# A helical minibinder on the sheet and helices of an iron-binding protein

The surface covered by the binder was a stretch of β-sheet bordered by helices and loops. Its strands exposed a valine and a tyrosine beside a cluster of basic side chains, while the adjoining helices offered a hydrophobic patch. The target was an iron-binding protein, possibly a single domain of it.

Target sequence: MPYSKEVNDRFYGVLNNPQEFSVGRFDPKDPDVATGMTGAPACGDVMKLQLKLDIDERIIDVKFKTYGCGSAIASSTMFVDMLKGKTIEEAKQIKDRDIAEALQLPPIKLHCSVLAEDSIKKAIENWEEKSEHRKHNQYDSSNDEVGQIT

Starting binder, 80 residues: PSREEKIEEAIKAIERLIKNTKDEDKKFAYEAMLVIFKRLAKEGEITEDTKDDLRIMLEAIKGLEDLPDSVKNLMIILLQ

The two are predicted to dock like this:
């Protein structure tokens, strides 16, 4: 069964021009990077999502790696497009249905858009943990550079 | 066989899978895998970015029954 045109375009776009589709990585120890990773064991799809955030909690850059079916990679690319420029609070409102509709995913592939939504939830949890550590460390007058080494 | 020979053998095995696979989902997985292995062949020493790709790929390939064990085992060895 062939993929839709949008899925095919995104799938081969990732293969041929991965950096243009935000495929890559940030240093997970960077205090401004939030990382989330989720899998769909029944399908073997895995997504790792990384958000680079500014002081206003706005997503200024996104990198991801997804391996699995073409619908999973297309969902990841669509989700990344939706995330850029949003705040954390806005990102929480993006639903798997928005991704699935934009890509015209058949019912058997709907879990691919859920994978993307779950990855953002994990990234937000990571960000909240880092934000709590950052606030705690603000009262220490020393500059702690340990988290900047890769 | 040397590490370089194992990588080259893996590349050829993946290329055969891409050519013979009718399932579009599997074909994408093999094509992405091929890109990583060709990058690995050029690197001399494996980079952290390539290790990151291999870790994620190993999680994703649990459903790829057609992948030769030799390719899967090479990925595991490279992560050691």
């Amino acid at each position: 069964m062939p993929y839709s045109k949008e899925v095919n375009d995104r799938f081969y776009g990732v293969l041929n021009n991965p950096q243009e589709f935000s495929v890559g990585r940030f240093d997970p120890k960077d205090p401004d990077v939030a990382t989330g990773m989720t899998g769909a064991p029944a399908c073997g799809d895995v997504m790792k999502l990384q958000l680079k955030l500014d002081i206003d909690e706005r997503i200024i850059d996104v990198k991801f790696k997804t391996y699995g079916c073409g619908s999973a990679i297309a969902s990841s690319t669509m989700f990344v497009d939706m995330l850029k420029g949003k705040t954390i609070e806005e990102a929480k409102q993006i639903k798997d249905r928005d991704i699935a509709e934009a890509l015209q995913l058949p019912p058997i592939k709907l879990h691919c858009s859920v994978l993307a939504e779950d990855s953002i939830k994990k990234a937000i949890e990571n960000w909240e943990e880092k934000s709590e550590h950052r606030k705690h460390n603000q009262y220490d007058s020393s500059n702690d550079e340990v988290g900047q080494i890769t | 066989p040397s590490r370089e020979e194992k990588i080259e053998e893996a590349i050829k095995a993946i290329e055969r899978l891409i050519k013979n696979t009718k399932d579009e989902d599997k074909k994408f997985a093999y094509e992405a895998m091929l890109v990583i292995f060709k990058r690995l062949a050029k690197e001399g020493e494996i980079t952290e970015d390539t290790k990151d790709d291999l870790r994620i790929m190993l999680e994703a390939i649990k459903g790829l029954e057609d992948l030769p064990d030799s390719v899967k085992n090479l990925m595991i060895i490279l992560l050691q």

All structures and binding outcomes described here were predicted computationally, and none was measured.

In the starting model, binder helix 2 lay against target Tyr3, Phe11, Leu15 and Ile73. Binder helix 3 crossed the sheet at target Val46 and Tyr67, and its aspartates paired with target Arg25, Lys48 and Lys65. Each variant was built on and compared with the reference, meaning the best design up to that point, initially the starting binder.

## The sheet face and the neighbouring helical patch

For the Ile56→Arg variant, the predicted binding affinity declined. Binder Ile56, on helix 3, had rested against target Val46, Lys48, Lys65 and Tyr67, and with arginine the binder could not be placed reliably. The replacement probably gave up hydrophobic contact while bringing a positive charge close to the lysines. The starting design remained the reference.

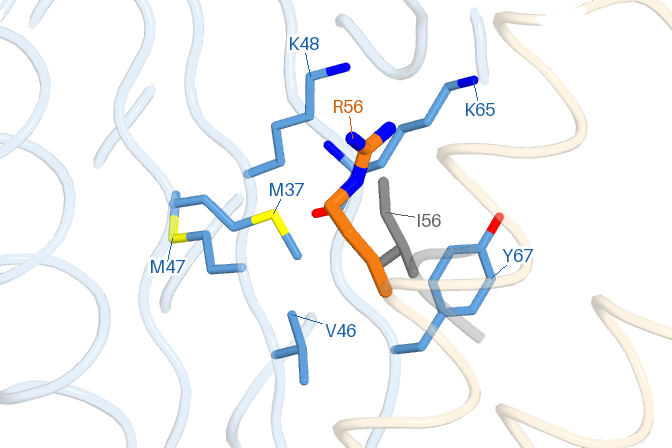
Ile56→Arg, laid onto the earlier pose near target Val46, Lys48, Lys65 and Tyr67, with the old side chain gray, the new one orange and target residues blue. Dashes in these pictures mark polar contacts in a single prediction; the text follows the consensus of the predictions, so the two can differ.

With Glu31→Ala and Asp49→Asn together, predicted binding went down. Binder Glu31, on helix 2, had touched target Leu15. Binder Asp49, on helix 3, had lain against target Arg25 and held Lys65 through a salt bridge and a backbone hydrogen bond. No dependable complex emerged, and the pair was dropped. Losing the charge pair was a plausible cause, although the effects of the two replacements could not be separated.

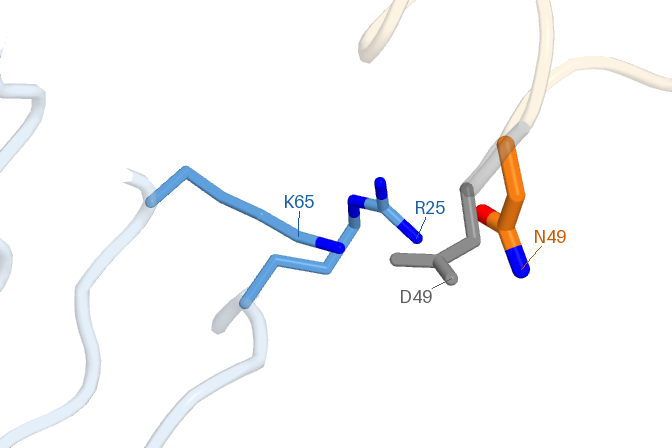
Asp49→Asn beside target Arg25 and Lys65.

The flag on Phe28→Gln with Ile56→Val was a large predicted affinity gain. On helix 2, binder Phe28 had leaned on target Phe11, Leu15 and Ile73. Glutamine kept the Phe11 contact, lay against target Tyr3, and hydrogen-bonded to Tyr3 and the backbone of Gly70. The smaller binder Val56 retained target Val46 and Lys65 but no longer reached Lys48 or Tyr67. Elsewhere, binder Glu31 gained a hydrogen bond to target Tyr12, and binder Val35 met target Leu15. Directional polar contacts may have seated helix 2 more precisely, but neither replacement was tested alone. Both entered the new reference.

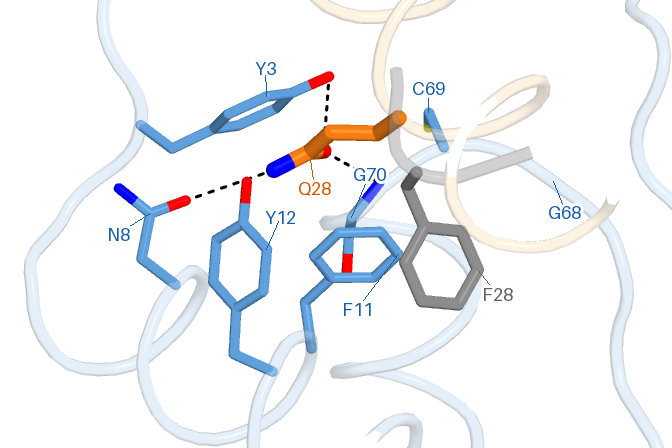
Phe28→Gln among target Tyr3, Asn8, Phe11, Tyr12 and Gly70.

For the variant combining Gln28→Arg and Met57→Ile, modelled affinity declined sharply. Binder Gln28 had supplied the hydrogen bonds to target Tyr3 and Gly70, and binder Met57, on helix 3, had touched target Tyr67. The variant's position on the target was uncertain. Arginine is longer than glutamine and lacks its hydrogen-bond acceptor, while isoleucine branches nearer the backbone than methionine, so either could have spoiled the fit. Neither was kept.

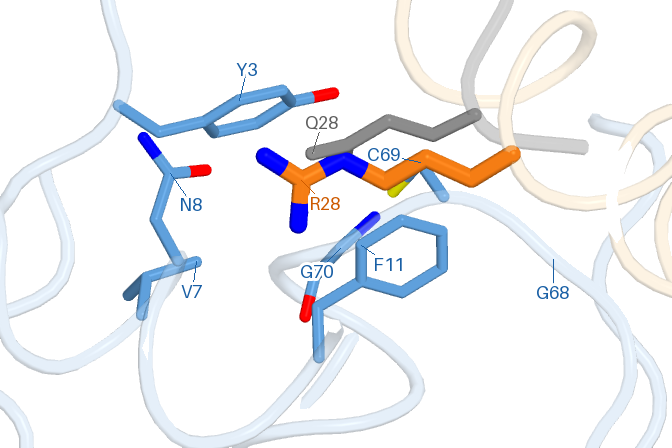
Gln28→Arg, superimposed on the earlier pose, with target Tyr3, Asn8, Phe11 and Gly70.

## Around target Val46, Lys65 and Tyr67

What happened to predicted binding with Ala60→Glu was that it fell a long way. The methyl group of binder Ala60, on helix 3, had sat against target Val46 and Tyr67. Glutamate gave no trustworthy arrangement and was discarded. A long, charged side chain probably suited this close hydrophobic contact poorly, particularly with target Asp45 nearby.

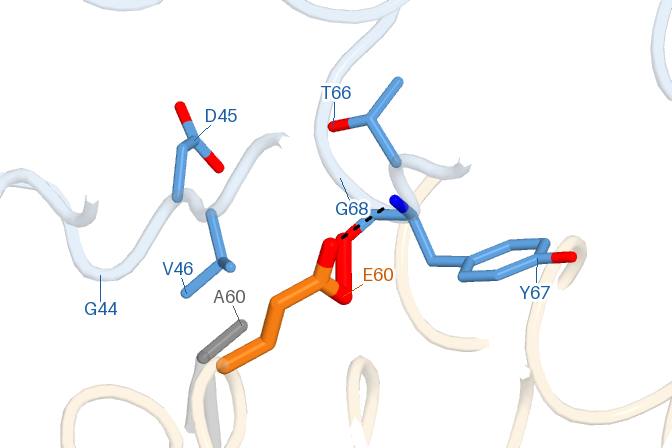
Ala60→Glu next to target Gly44, Asp45, Val46 and Tyr67.

Ala29→Phe with Val56→Tyr was flagged for a large loss of predicted affinity. Binder Ala29, on helix 2, had touched target Tyr67 and hydrogen-bonded to it through the backbone, while binder Val56 had met target Val46 and Lys65. With aromatic rings at both positions, the prediction did not settle on a binding mode. Crowding was a reasonable inference, though which ring caused it was unknown. The reference stood.

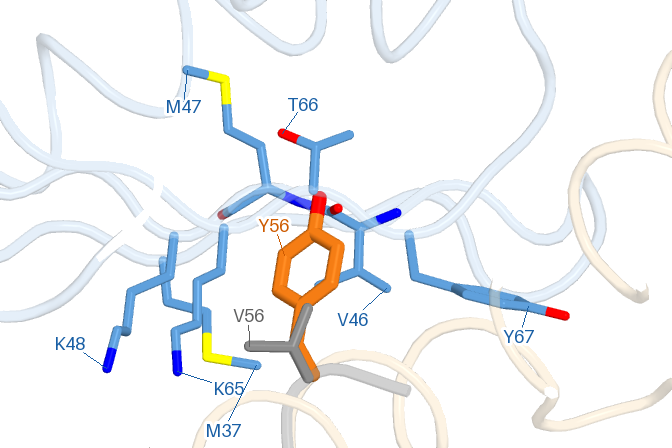
Val56→Tyr, overlaid on the earlier pose, facing target Val46, Lys48, Lys65 and Tyr67.

For the Gln28→Lys and Val56→Tyr variant, computed affinity declined steeply. The complex was too uncertain for its contacts to be read. Lysine may have failed to reproduce the amide's bonds to target Tyr3 and Gly70, or tyrosine may have been too bulky over target Val46 and Lys65. Both replacements were set aside.

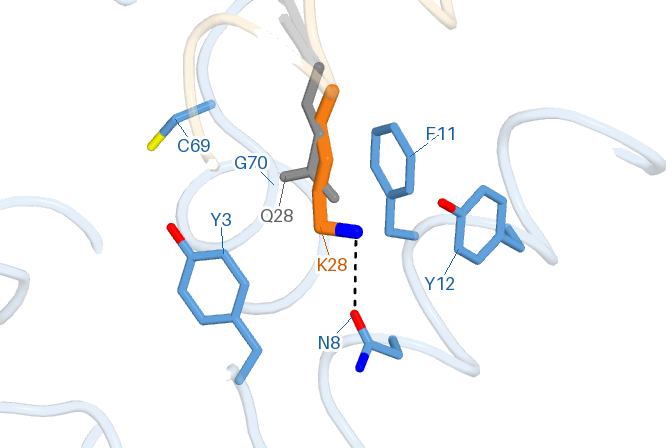
Gln28→Lys near target Tyr3, Asn8, Phe11 and Gly70.

With Met57→Phe alone, predicted binding went far down. Binder Met57 had rested on target Tyr67, and the variant had no well-defined placement. Although phenylalanine is also hydrophobic, its rigid ring perhaps could not adapt to the space as a flexible methionine could. Methionine stayed.

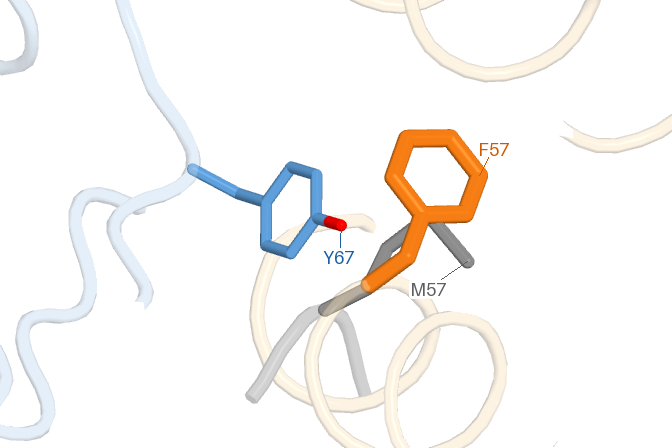
Met57→Phe beside target Tyr67.

The flag on Val56→Tyr with Ala60→Asp was a large predicted affinity loss. Both original binder residues had touched target Val46, and no credible complex was obtained without them. Added bulk and a carboxylate on this hydrophobic surface were each plausible causes, the latter in line with the glutamate result at binder position 60. The reference was unchanged.

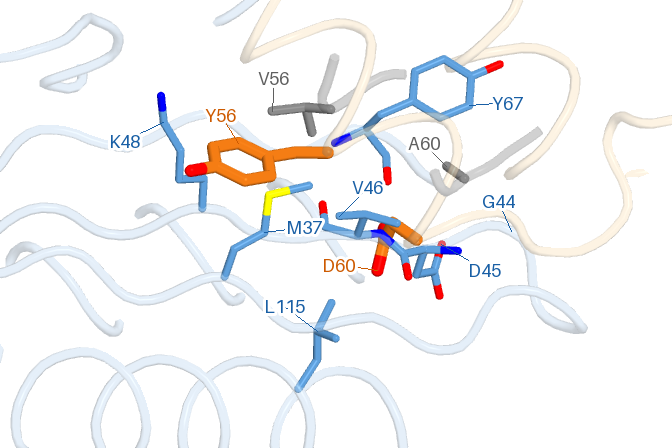
Val56→Tyr and Ala60→Asp, laid onto the earlier pose, over target Asp45, Val46, Lys48 and Tyr67.

For the Asp53→Met variant, the expected affinity declined greatly. Binder Asp53, on helix 3, had lain against target Lys65 and formed a salt bridge with it. Methionine cannot make that charge pair, and the binder's placement became unreliable. As a lone replacement, it suggested that an acidic partner for the lysine mattered here. Aspartate was retained.

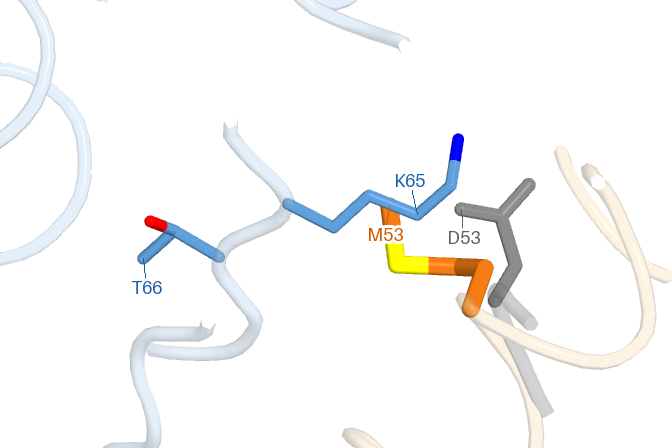
Asp53→Met with target Lys65 and Thr66.

What happened to modelled binding with Glu48→Gln and Ala60→Val was that it dropped sharply. Binder Glu48, on helix 3, had only grazed target Arg25, whereas binder Ala60 had sat directly on target Val46 and Tyr67. No clear binding geometry resulted, and the pair was rejected. Even valine may have been too large at binder position 60, but the lost negative charge could also have contributed.

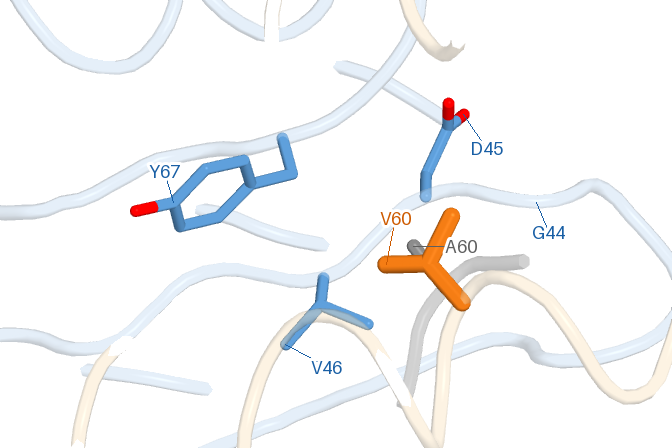
Ala60→Val against target Gly44, Asp45, Val46 and Tyr67.

## The strand edge and the surrounding loops

Ala32→Gln was flagged for a gain in predicted affinity. Binder Ala32, on helix 2, had scarcely reached target Leu15 and Tyr67. Glutamine fitted against target Phe11, Leu15, Tyr67 and Ile73 and hydrogen-bonded to the backbone of Thr66 and Gly68. It apparently filled a gap between helices and strand, where the backbone could satisfy its amide. Binder Asp52 also exchanged a salt bridge with target Lys65 for one with Arg25, and binder Val56 picked up target Thr66. This variant became the reference.

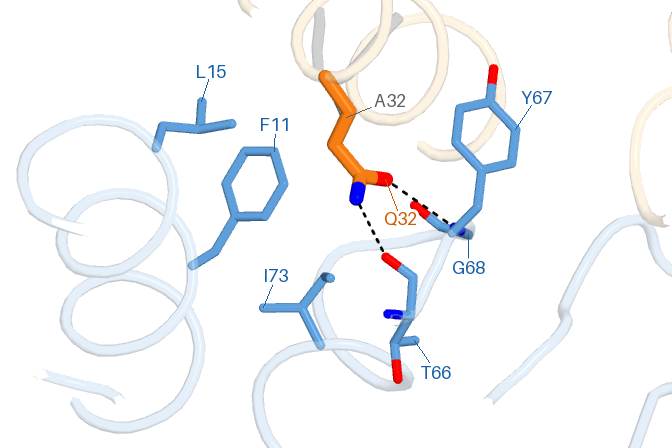
Ala32→Gln among target Phe11, Leu15, Thr66, Tyr67, Gly68 and Ile73.

For the Gly63→Trp variant, predicted affinity held about steady. Gly63, in a binder loop, had brushed target Pro41, and tryptophan spread over target Pro41, Cys43 and Gly44. Meanwhile binder Gln32 lost contact with target Phe11 and Ile73, so the added surface at the rim may have been offset nearer the centre. The reference kept glycine.

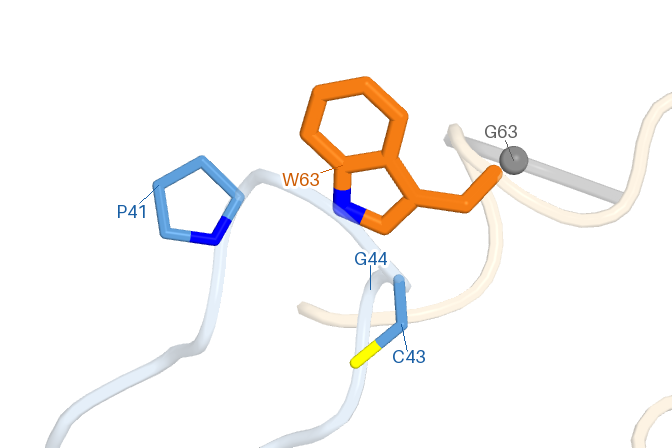
Gly63→Trp by target Pro41, Cys43 and Gly44.

With Glu31→Arg and Met57→Phe, computed binding went down heavily. Binder Glu31 had hydrogen-bonded to target Tyr12, which arginine only skimmed. Binder Phe57 still touched target Tyr67, but the tyrosine's other partners changed: binder Ile36 and Asp53 engaged it, while Ala29 lost its contact and backbone hydrogen bond. Binder Gln32 also left target Leu15, and binder Asp52 regained its salt bridge to target Lys65. Since Met57→Phe had already fared badly alone, the arginine's share was unclear. Neither was carried forward.

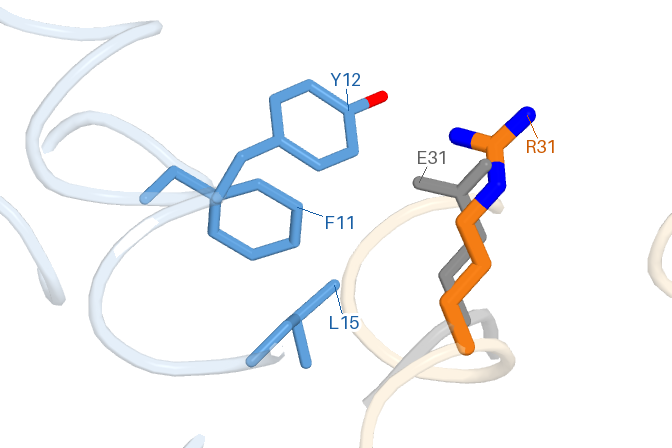
Glu31→Arg near target Phe11, Tyr12 and Leu15.

The flag on Glu24→Lys was little or no change in predicted affinity. Binder Glu24, on helix 2, had made only glancing contact with target Pro2 and Tyr3, and lysine made similarly faint contact with target Met1. The position seemed peripheral enough to tolerate a charge reversal. The reference stayed as it was.

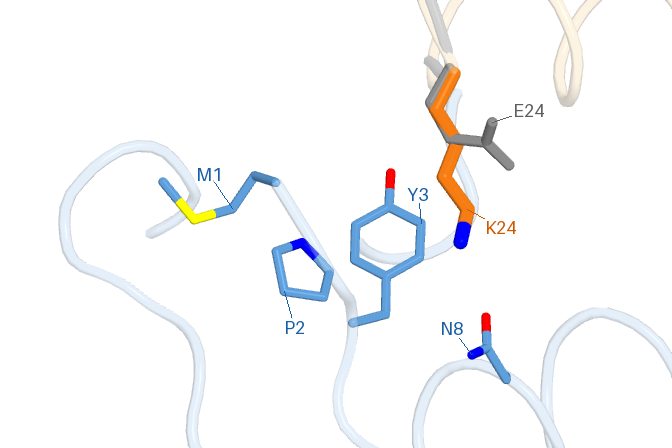
Glu24→Lys with target Met1, Pro2, Tyr3 and Asn8.

For the Met33→Leu and Asp49→Trp variant, modelled affinity declined markedly. Binder Met33, on helix 2, had touched target Tyr67, whereas leucine made no consistent contact. Binder Trp49 reached target Gln19, Val23, Gly24 and Lys65, keeping the backbone hydrogen bond to Lys65 but losing the salt bridge, although binder Asp52 now paired with that lysine. Binder Gln32 lost its bond to target Thr66, and binder Val56 came away from target Val46 and Thr66. The new outlying contacts apparently did not make up for a looser centre, and the pair was dropped.

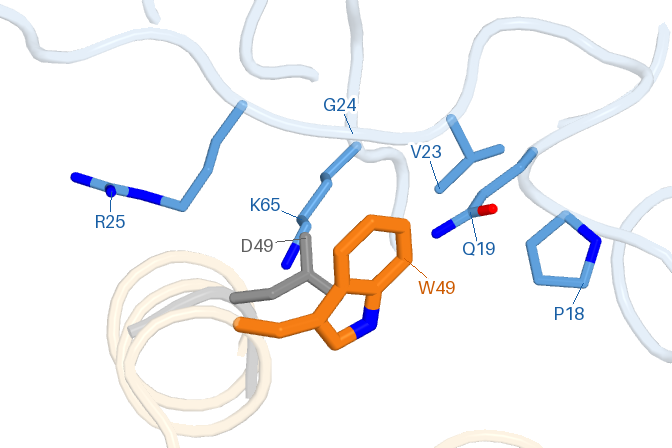
Asp49→Trp among target Gln19, Val23, Gly24, Arg25 and Lys65.

What happened to predicted binding with Val56→Ser and Ala60→Phe was that it fell steeply. In this reference, binder Val56 had touched target Val46, Lys65, Thr66 and Tyr67, of which serine kept only Tyr67. Binder Phe60 retained target Gly44 and Tyr67 but traded Val46 for Gly68. Binder Ala29 lost its hold on target Tyr67, and binder Gln32 left target Leu15, while new contacts from binder Glu31, Ile36 and Asp49 did not compensate. Poorer coverage of target Val46 was a likely contributor. Neither replacement was adopted.

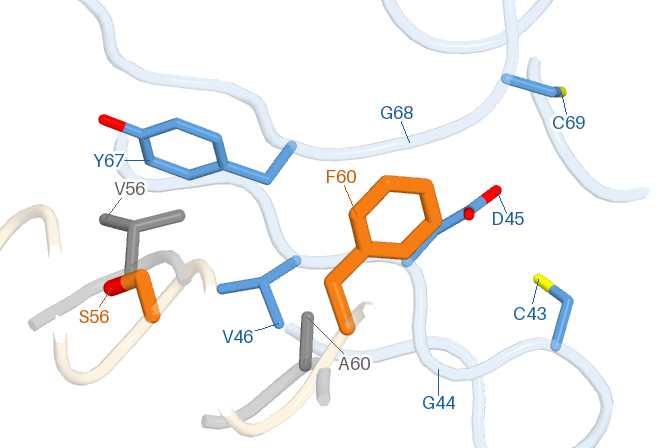
Ala60→Phe and Val56→Ser over target Gly44, Val46, Tyr67 and Gly68.

Ala29→Arg with Val71→Ile was flagged for a predicted affinity gain. Binder Arg29 preserved alanine's contact and backbone hydrogen bond with target Tyr67 and extended along Gly68 and Cys69. It also formed a salt bridge with target Asp45 and hydrogen bonds to the backbone of Cys43 and Gly44, natural partners for a guanidinium group. Binder Glu31 settled against target Tyr12 and binder Ile61 against target Tyr67, while binder Gln32 lost its bond to target Thr66. Binder position 71, on helix 4, had no persistent target contact before or after. The contacts pointed to arginine, but an effect of isoleucine on the binder's fold could not be excluded. Both were carried forward.

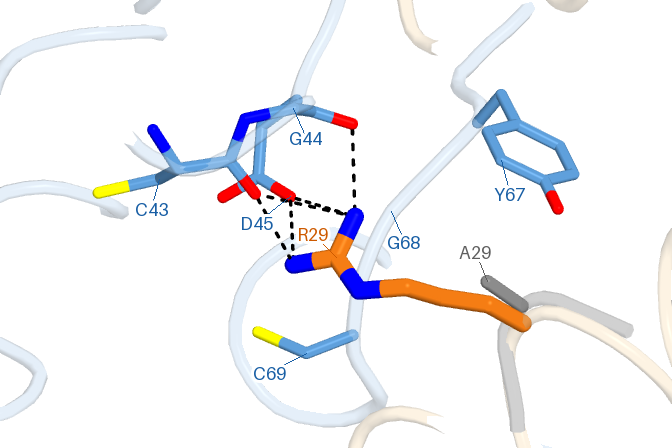
Ala29→Arg with target Cys43, Gly44, Asp45, Tyr67, Gly68 and Cys69.

## The interface as a whole

That variant was the best design overall, carrying Phe28→Gln, Ala29→Arg, Ala32→Gln, Ile56→Val and Val71→Ile. It was predicted to bind far better than the starting binder, and its interface was modelled with confidence.

Final binder: PSREEKIEEAIKAIERLIKNTKDEDKKQRYEQMLVIFKRLAKEGEITEDTKDDLRVMLEAIKGLEDLPDSIKNLMIILLQ

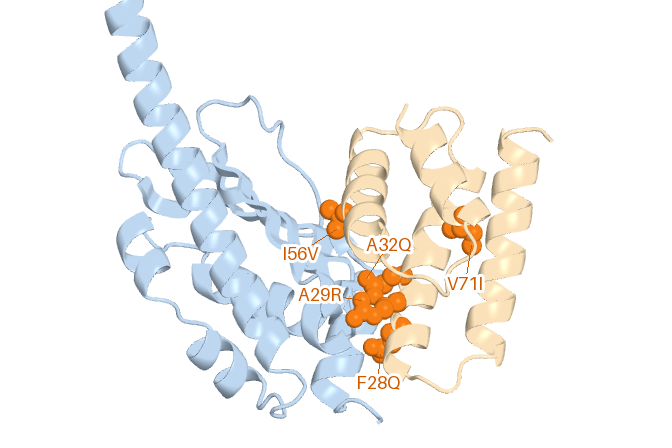
The whole final complex, with the target pale blue, the binder pale orange and side chains that differ from the start as orange spheres.

On binder helix 2, the predictions favoured long polar side chains that both lay against the target and bonded to its backbone. Binder Gln28 reached target Gly70 and Asn8, binder Arg29 reached target Cys43, Gly44 and Asp45, and binder Gln32 reached target Gly68 beside the hydrophobic patch. Only Gln32 had its benefit shown in isolation.

On binder helix 3, they favoured a compact aliphatic residue at 56 and alanine at 60 over target Val46 and Tyr67, with methionine at 57. The preferred designs also kept binder Asp49, Asp52 and Asp53 opposite target Arg25, Lys48 and Lys65, with the clearest evidence for Asp53.

The predictions argued directly against arginine at binder position 56, glutamate at 60, phenylalanine at 57 and methionine at 53. Paired replacements cast weaker suspicion on basic residues at 28, tyrosine or serine at 56, other enlargements at 60 and loss of the acid at 49. Replacements at peripheral binder positions 24 and 63 made little difference. Overall, the predictions favoured a close fit around target Val46 and Tyr67, flanked by backbone hydrogen bonds on one side and salt bridges on the other.